The binder covers a mostly helical surface of the DUF1858 domain-containing protein from Veillonella montpellierensis, where aliphatic and aromatic side chains lie among polar ones. All structures and changes in binding described here are computed, not measured.

Target sequence: MKIRKDMPLVEALAVSPVIPEILVNYGMLCLFCNATEGVSVLEACKGHGMTESYVDDMIEDINDYLANITPEELENARDSIYASFNTYHGRM

Starting minibinder, 86 residues: SLIEALAEIFLIMLTKVIEIISEEDDPESRRLRDEAEEIRSEAFEAIDEYGEGDISADELYEILKELAERLEDVFQRFKELRARRR

The two are predicted to dock like this:
Amino acid sequence: MKIRKDMPLVEALAVSPVIPEILVNYGMLCLFCNATEGVSVLEACKGHGMTESYVDDMIEDINDYLANITPEELENARDSIYASFNTYHGRM
Amino acid sequence: SLIEALAEIFLIMLTKVIEIISEEDDPESRRLRDEAEEIRSEAFEAIDEYGEGDISADELYEILKELAERLEDVFQRFKELRARRR
Repeated sequence: MKIRKDMPLVEALAVSPVIPEILVNYGMLCLFCNATEGVSVLEACKGHGMTESYVDDMIEDINDYLANITPEELENARDSIYASFNTYHGRM
Repeated sequence: SLIEALAEIFLIMLTKVIEIISEEDDPESRRLRDEAEEIRSEAFEAIDEYGEGDISADELYEILKELAERLEDVFQRFKELRARRR
């Protein structure tokens, strides 16, 4: 499965929990200011100050991870997020 | 719904930031981790209030947007700290 830079940002982020994590590594944290307008990955990243070539590098990294991630690795990433969420709810 | 998807994505990013900061154990990094943990606690509370109907989707959106701005500040300060130690 691949994502494209012209894809709506919210759609791309929903493909895998790994994708938001990669965006953090590229410094892309401010999603809320762009999310409600159907803004593309490219548009959102450029609005955050990234060049198109830097976005191209990010997209390549994402697609390389998606191509090489095993079902076990993906499940482990998802389980880590749910474990943090469950611990919080357990204290309530 | 859109706000629920955005909340989940924000929690994923927030958790990743905490994991990155947690790789360092100096006192300043621990304080930044604690700030990010406080942001996470506030996000969980707001999401719970939304789920109980105590606040609207629009109110949750504005709360999460403010928390995301604080998280960006925390992470920027962390990256500056790491640059000085390198």

Binder helix 1 runs across target Pro20, Val24 and Phe32, helix 2 meets target Phe85 and Tyr88, and helix 3 covers target Leu29 and Phe32. Each variant mutates the binder, beginning from the best design so far.

Carrying p.Phe10Arg and p.Phe75Trp, the binder is predicted to attach less firmly. Originally, Phe10 in helix 1 rests on target Phe32, and Phe75 in helix 3 on target Val24 and Leu29. The variant cannot be placed reliably, so its contacts are unknown. Either a charge or a larger ring may suit these nonpolar sites poorly.

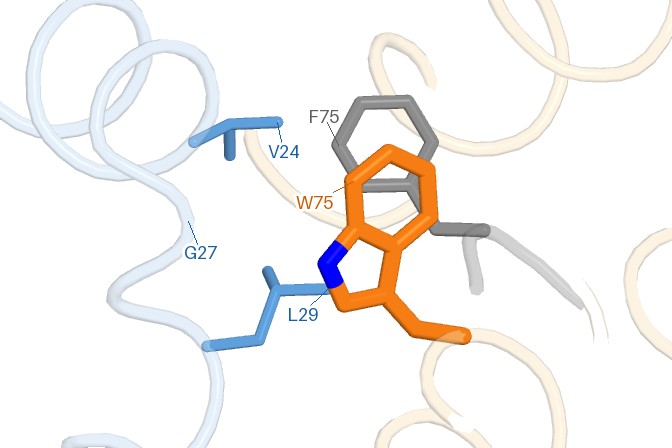
The p.Phe75Trp site with target Val24, Gly27 and Leu29, showing the old side chain in gray, the new in orange and target residues in blue. Each close-up shows one of several predicted models, with close polar atoms joined by dashes; the description keeps to bonds found in a majority of the models.

Relative to the starting design, p.Phe44Val with p.Asp48Met is predicted to bind better, and both are kept. In helix 2, Phe44 contacts target Phe85 and Tyr88, whereas valine retains only Tyr88. Asp48 grazes target His89, and methionine finds no stable partner in this model. These contacts do not explain the gain, and neither mutation is tested alone.

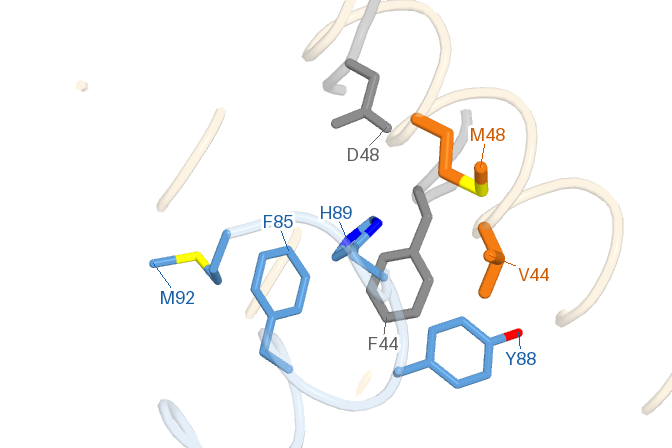
Mutations p.Phe44Val and p.Asp48Met with target Phe85, Tyr88, His89 and Met92.

The mutation p.Ala5Leu helps predicted binding and is carried forward. Ala5 in helix 1 has no lasting contact, while leucine reaches target Ala14 and Tyr82. The longer side chain plausibly buries nonpolar surface that a methyl group cannot reach.

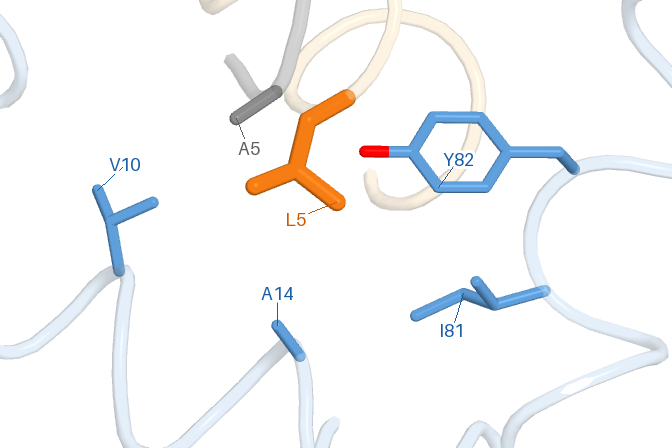
Mutation p.Ala5Leu with target Val10, Ala14, Ile81 and Tyr82.

In the computed comparison, p.Ile9Val weakens binding. Both side chains touch target Leu13, Pro20 and Leu31 from helix 1, but binder Glu4, Leu5 and Glu8 lose contact with target Phe85, Tyr82 and Ile81, respectively. Valine is one carbon smaller and may fill the site less snugly, unsettling the neighboring turns.

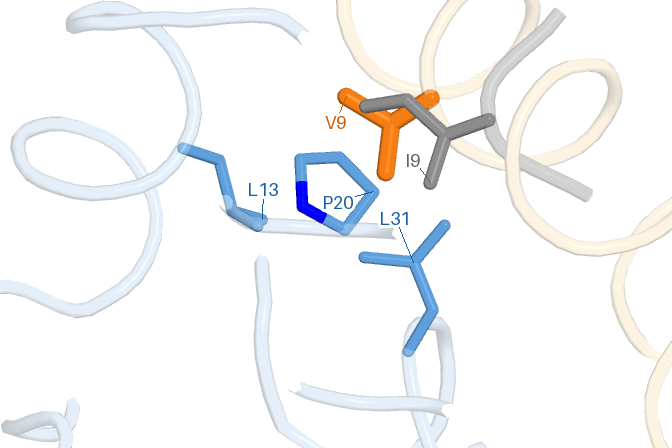
Mutation p.Ile9Val with target Leu13, Pro20 and Leu31.

With p.Glu52Asn and p.Gln76Met, the binder is expected to attach about as firmly as before, and the pair is not adopted. Neither position 52 in helix 2 nor position 76 in helix 3 engages the target steadily, before or after mutation, which fits the neutral result.

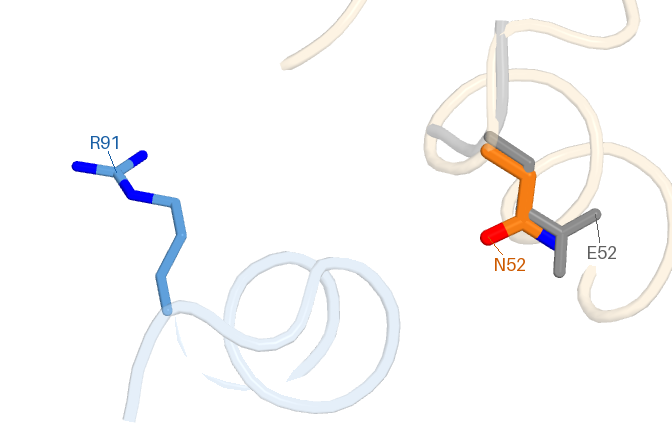
The p.Glu52Asn site with target Arg91.

Against the best design so far, p.Leu6Pro with p.Glu72Asp is expected to bind worse. Leu6 in helix 1 contacts target Leu31, Phe32 and Ala35, of which proline keeps only Phe32. Glu72 in helix 3 lies against target Leu29 and hydrogen-bonds to target His48, while the shorter aspartate scarcely reaches either. Lost reach, proline's tendency to disrupt helices, or both could be responsible.

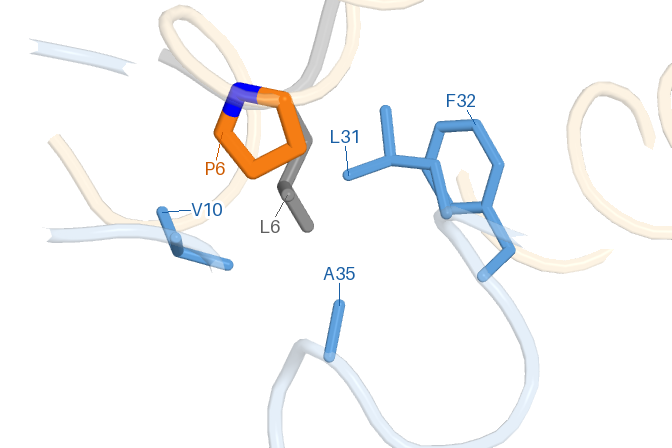
Mutation p.Leu6Pro with target Val10, Leu31, Phe32 and Ala35.

The pairing of p.Phe10Val and p.Ala68Tyr greatly hurts predicted binding. Phe10 and Ala68 both meet target Phe32, from helices 1 and 3, and the variant has no dependable binding geometry. Valine may leave a gap beside that ring, or the rigid tyrosine may crowd it.

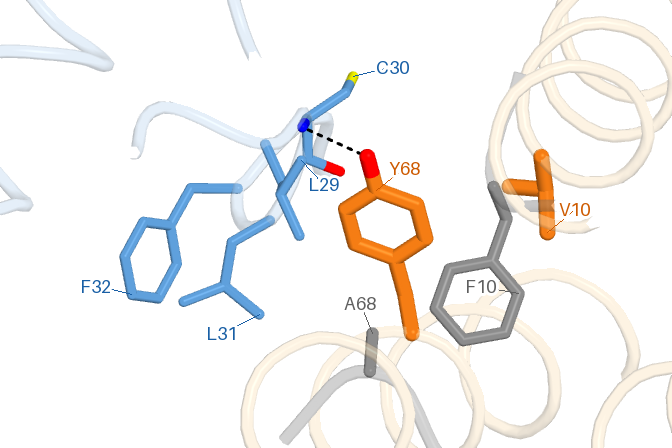
Mutations p.Ala68Tyr and p.Phe10Val with target Leu29, Cys30, Leu31 and Phe32.

In the calculations, p.Lys16Gln with p.Ala68Met is predicted to strengthen binding, and both are retained. Gln16 in helix 1 preserves lysine's contacts with target Glu21 and Val24 and adds a hydrogen bond to target Asn25. Met68 keeps target Phe32 and extends to target Leu29, perhaps because its flexible, nonpolar chain adapts to the space. Binder Leu11 and Ile12 gain contacts while Glu4, Leu5 and Leu6 lose some. Either mutation or both may supply the benefit.

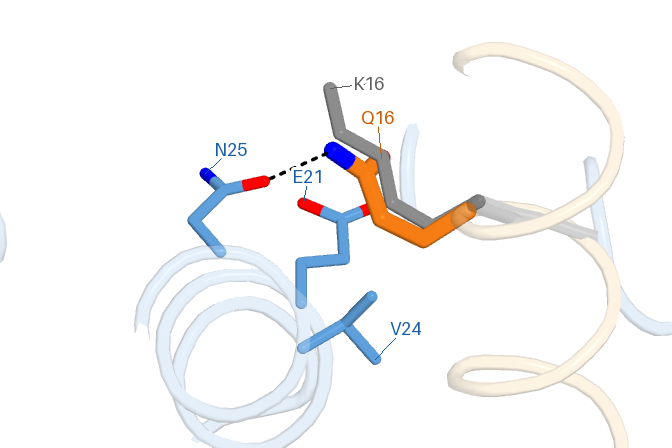
Mutation p.Lys16Gln with target Glu21, Val24 and Asn25, the earlier binder overlaid on the new pose.

Carrying p.Ser41Asp and p.Lys65Arg, the binder is predicted to hold the target less firmly. Ser41 in helix 2 hydrogen-bonds to target Arg91, but aspartate forms no stable contact despite its complementary charge. In helix 3, Arg65 keeps lysine's contact with target Phe32 and loses target Cys33. Either loss could contribute.

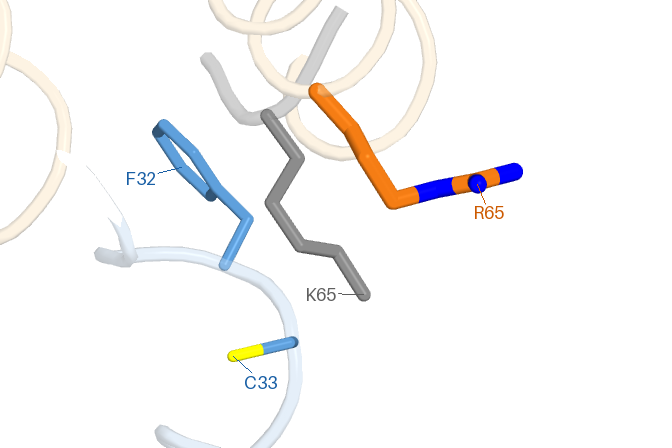
Mutation p.Lys65Arg with target Phe32 and Cys33.

Relative to the best design so far, p.Ile9Val with p.Ser41Asp is predicted to bind far worse. Val9 keeps target Leu13 and Pro20 and adds Leu31, while Asp41 gives up the bond to target Arg91 and only brushes Tyr88. Binder Phe10 also separates from target Phe32, and binder Arg40 from target Ser84. Since valine alone is unfavorable in an earlier design, the lost hydrogen bonds may compound a packing defect.

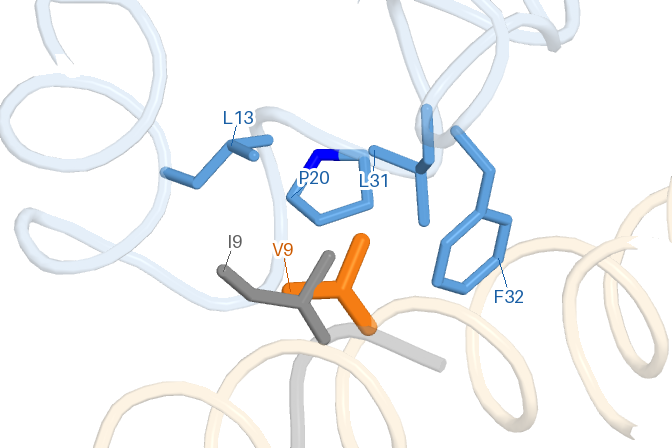
Mutation p.Ile9Val with target Leu13, Pro20, Leu31 and Phe32.

The mutation p.Gly51Met hurts modelled binding. Gly51 in helix 2 has no steady partner, and methionine reaches target Phe85 and His89. However, binder Leu11 loses target Phe85, binder Met13 loses target Leu29, and binder Arg40 no longer hydrogen-bonds to target Ser84. The added bulk may displace interactions worth more than those it creates.

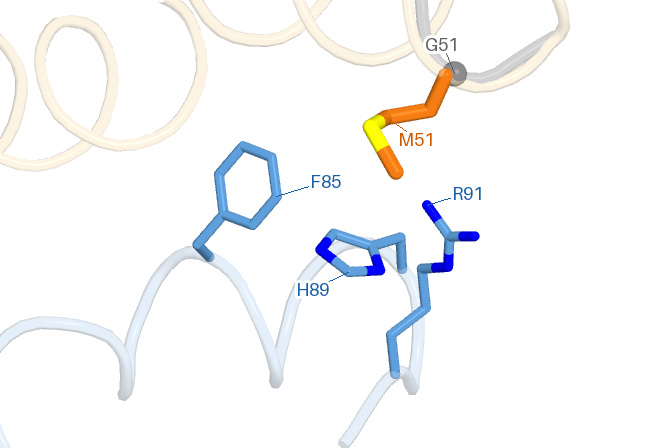
Mutation p.Gly51Met with target Phe85, His89 and Arg91, the earlier binder overlaid on the new pose.

In the computed comparison, p.Ile9Val with p.Asp58Glu weakens binding sharply. Val9 again adds target Leu31 to Leu13 and Pro20, and position 58 in helix 3 has no steady contact with either side chain. Binder Glu8, Val17 and Val44 lose target Ile81, Leu29 and Ser84, respectively. The direction matches the other Val9 variants, although the contacts do not readily explain the size of the drop.

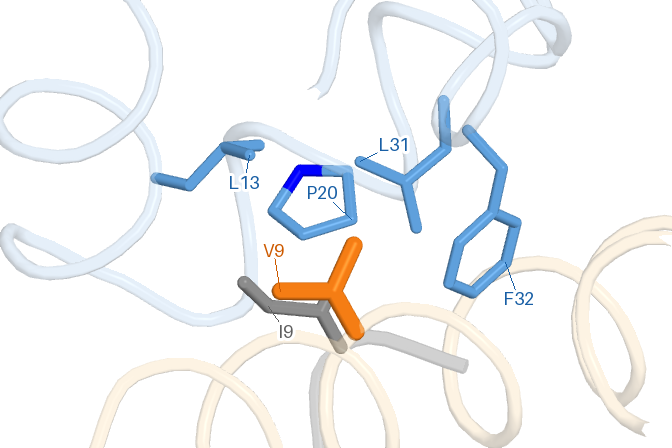
The p.Ile9Val site with target Leu13, Pro20, Leu31 and Phe32.

With p.Ile9Met and p.Glu45Phe, the binder is expected to attach much less firmly. Met9 retains target Leu13 and Pro20 and gains Phe32. Glu45 in helix 2 lies against target Tyr88, whereas phenylalanine makes no lasting contact. Position 9 may need isoleucine's particular shape, but the change at position 45 could equally account for the result.

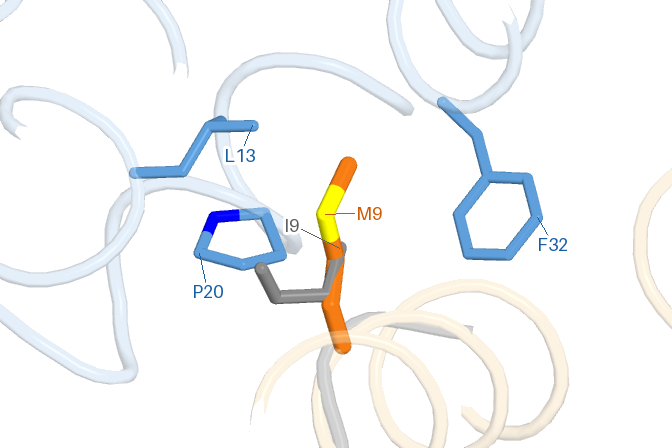
Mutation p.Ile9Met with target Leu13, Pro20 and Phe32.

Compared with the best design so far, p.Leu64Glu is predicted to bind far worse. Glutamate, like leucine, meets target Phe32 from helix 3, but the binder shifts, taking its Leu11 off target Phe85 and its Arg40 off target Ser84. A likely cause is the cost of removing water from a carboxylate placed against a nonpolar ring.

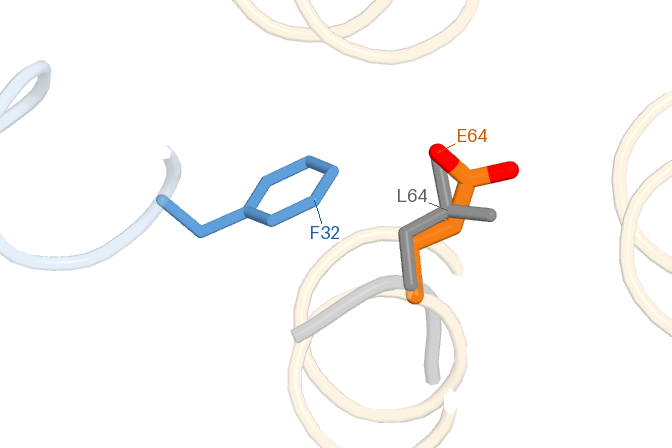
Mutation p.Leu64Glu with target Phe32, the earlier binder overlaid on the new pose.

The pairing of p.Val17Tyr and p.Met48Asn severely hurts predicted binding. In the best design so far, Val17 in helix 1 touches target Leu29, and Met48 now rests on target Tyr88. The variant's placement is too uncertain to assign contacts. Tyrosine may be too large for the first site, or asparagine too short and polar for the second.

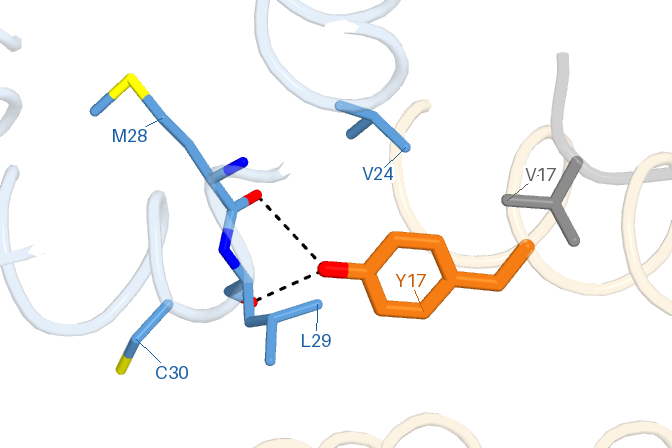
Mutation p.Val17Tyr with target Val24, Met28, Leu29 and Cys30.

In the calculations, p.Leu6Ile with p.Leu11Phe is predicted to weaken binding. In helix 1, Ile6 keeps target Phe32 and adds Thr36, while Phe11 keeps target Phe85 and loses Ser84. Binder Arg40 also loses target Ser84, and binder Glu8 loses target Ile81. Both replacements remain hydrophobic, which suggests that shape matters at one or both positions.

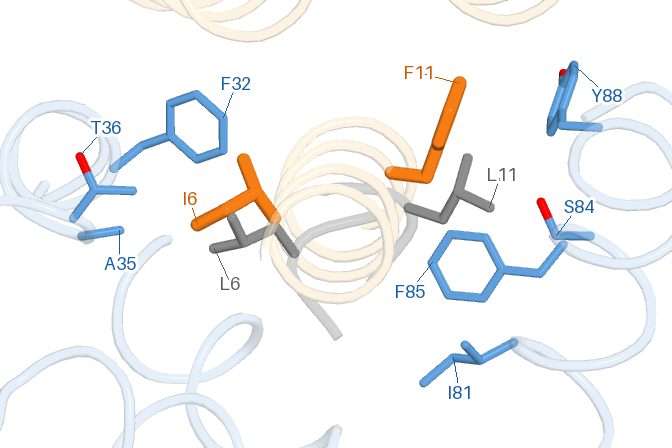
Mutations p.Leu11Phe and p.Leu6Ile with target Phe32, Ala35, Thr36, Ile81, Ser84, Phe85 and Tyr88.

Carrying p.Ile12Phe and p.Gln16Arg, the binder is predicted to attach far less firmly. Ile12 in helix 1 sits among target Pro17, Pro20, Glu21 and Ile81, and Gln16 supplies the hydrogen bond to target Asn25. No reliable arrangement emerges for the variant. Phenylalanine may overfill its site, or arginine may fail to replace the amide's interaction.

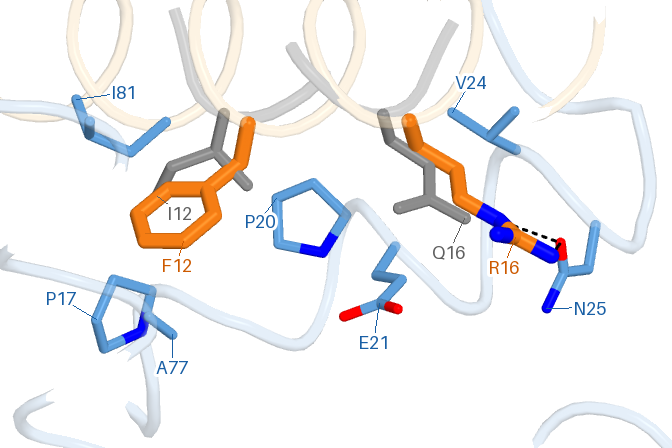
Mutations p.Ile12Phe and p.Gln16Arg with target Pro17, Pro20, Glu21, Val24, Asn25, Ala77 and Ile81.

Relative to the best design so far, p.Lys79Arg is expected to bind worse. Lys79 in helix 3 has no stable contact, and arginine only skims target Gly27. Elsewhere, contacts form with target Leu31, while binder Arg40 and Val44 lose packing against target Ser84 and binder Ile47 loses target Phe85. The local contacts offer no clear explanation.

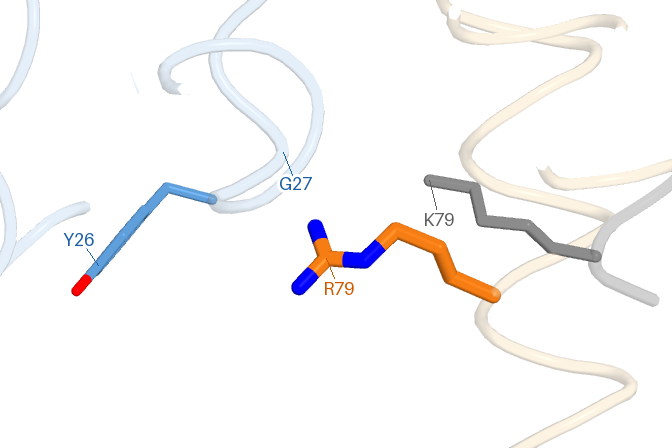
Mutation p.Lys79Arg with target Tyr26 and Gly27.

The best design overall combines p.Ala5Leu, p.Lys16Gln, p.Phe44Val, p.Asp48Met and p.Ala68Met. It is predicted to bind far better than the starting design, and its interface is modelled with confidence.

Final sequence: SLIELLAEIFLIMLTQVIEIISEEDDPESRRLRDEAEEIRSEAVEAIMEYGEGDISADELYEILKELMERLEDVFQRFKELRARRR

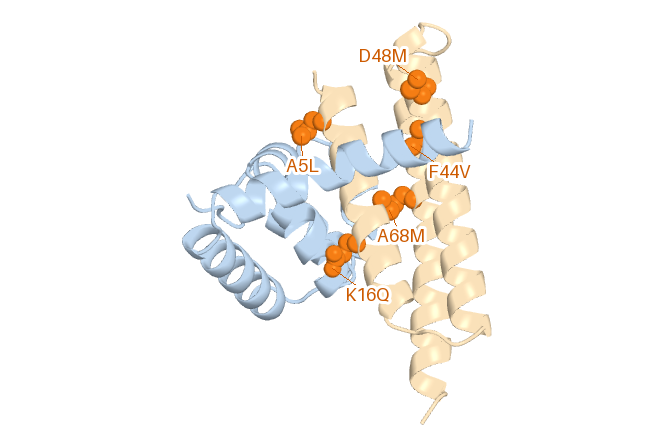
The whole final complex, with the target in pale blue, the binder in pale orange and side chains that differ from the start as orange spheres.

The predictions favor a closely fitted, largely hydrophobic face spread over all three binder helices. On helix 1, they favor leucine over alanine at position 5, beside target Ala14, and isoleucine over valine at position 9, against target Leu13 and Pro20. Binder Ile12 and Met13 complete the nonpolar cover around target Pro20. Target Phe32 is surrounded by binder Leu6, Phe10, Tyr61, Leu64, Lys65 and Met68, with leucine strongly preferred to glutamate at position 64. Binder Val17, Met68, Leu71 and Phe75 lie over target Leu29, while binder Leu11, Val44, Ile47 and Met48 present nonpolar, nonaromatic side chains to the patch formed by target Phe85 and Tyr88.

The favored design also has hydrogen bonds from binder Gln16, Arg40 and Ser41 to target Asn25, Ser84 and Arg91, respectively, and from binder Tyr61 and Glu72 to the target backbone. Support for Gln16 with Met68, and for Val44 with Met48, applies to each pair as a whole.

The predictions argue against a negative charge at binder position 64, a smaller side chain at 9, methionine at 51 and arginine at 79. Paired mutations suggest, less conclusively, avoiding proline at binder position 6, replacement of Phe10 or Ser41, and larger aromatic side chains at 12, 17, 68 and 75. An added contact is not enough by itself, and should be weighed against what changes across the rest of the interface.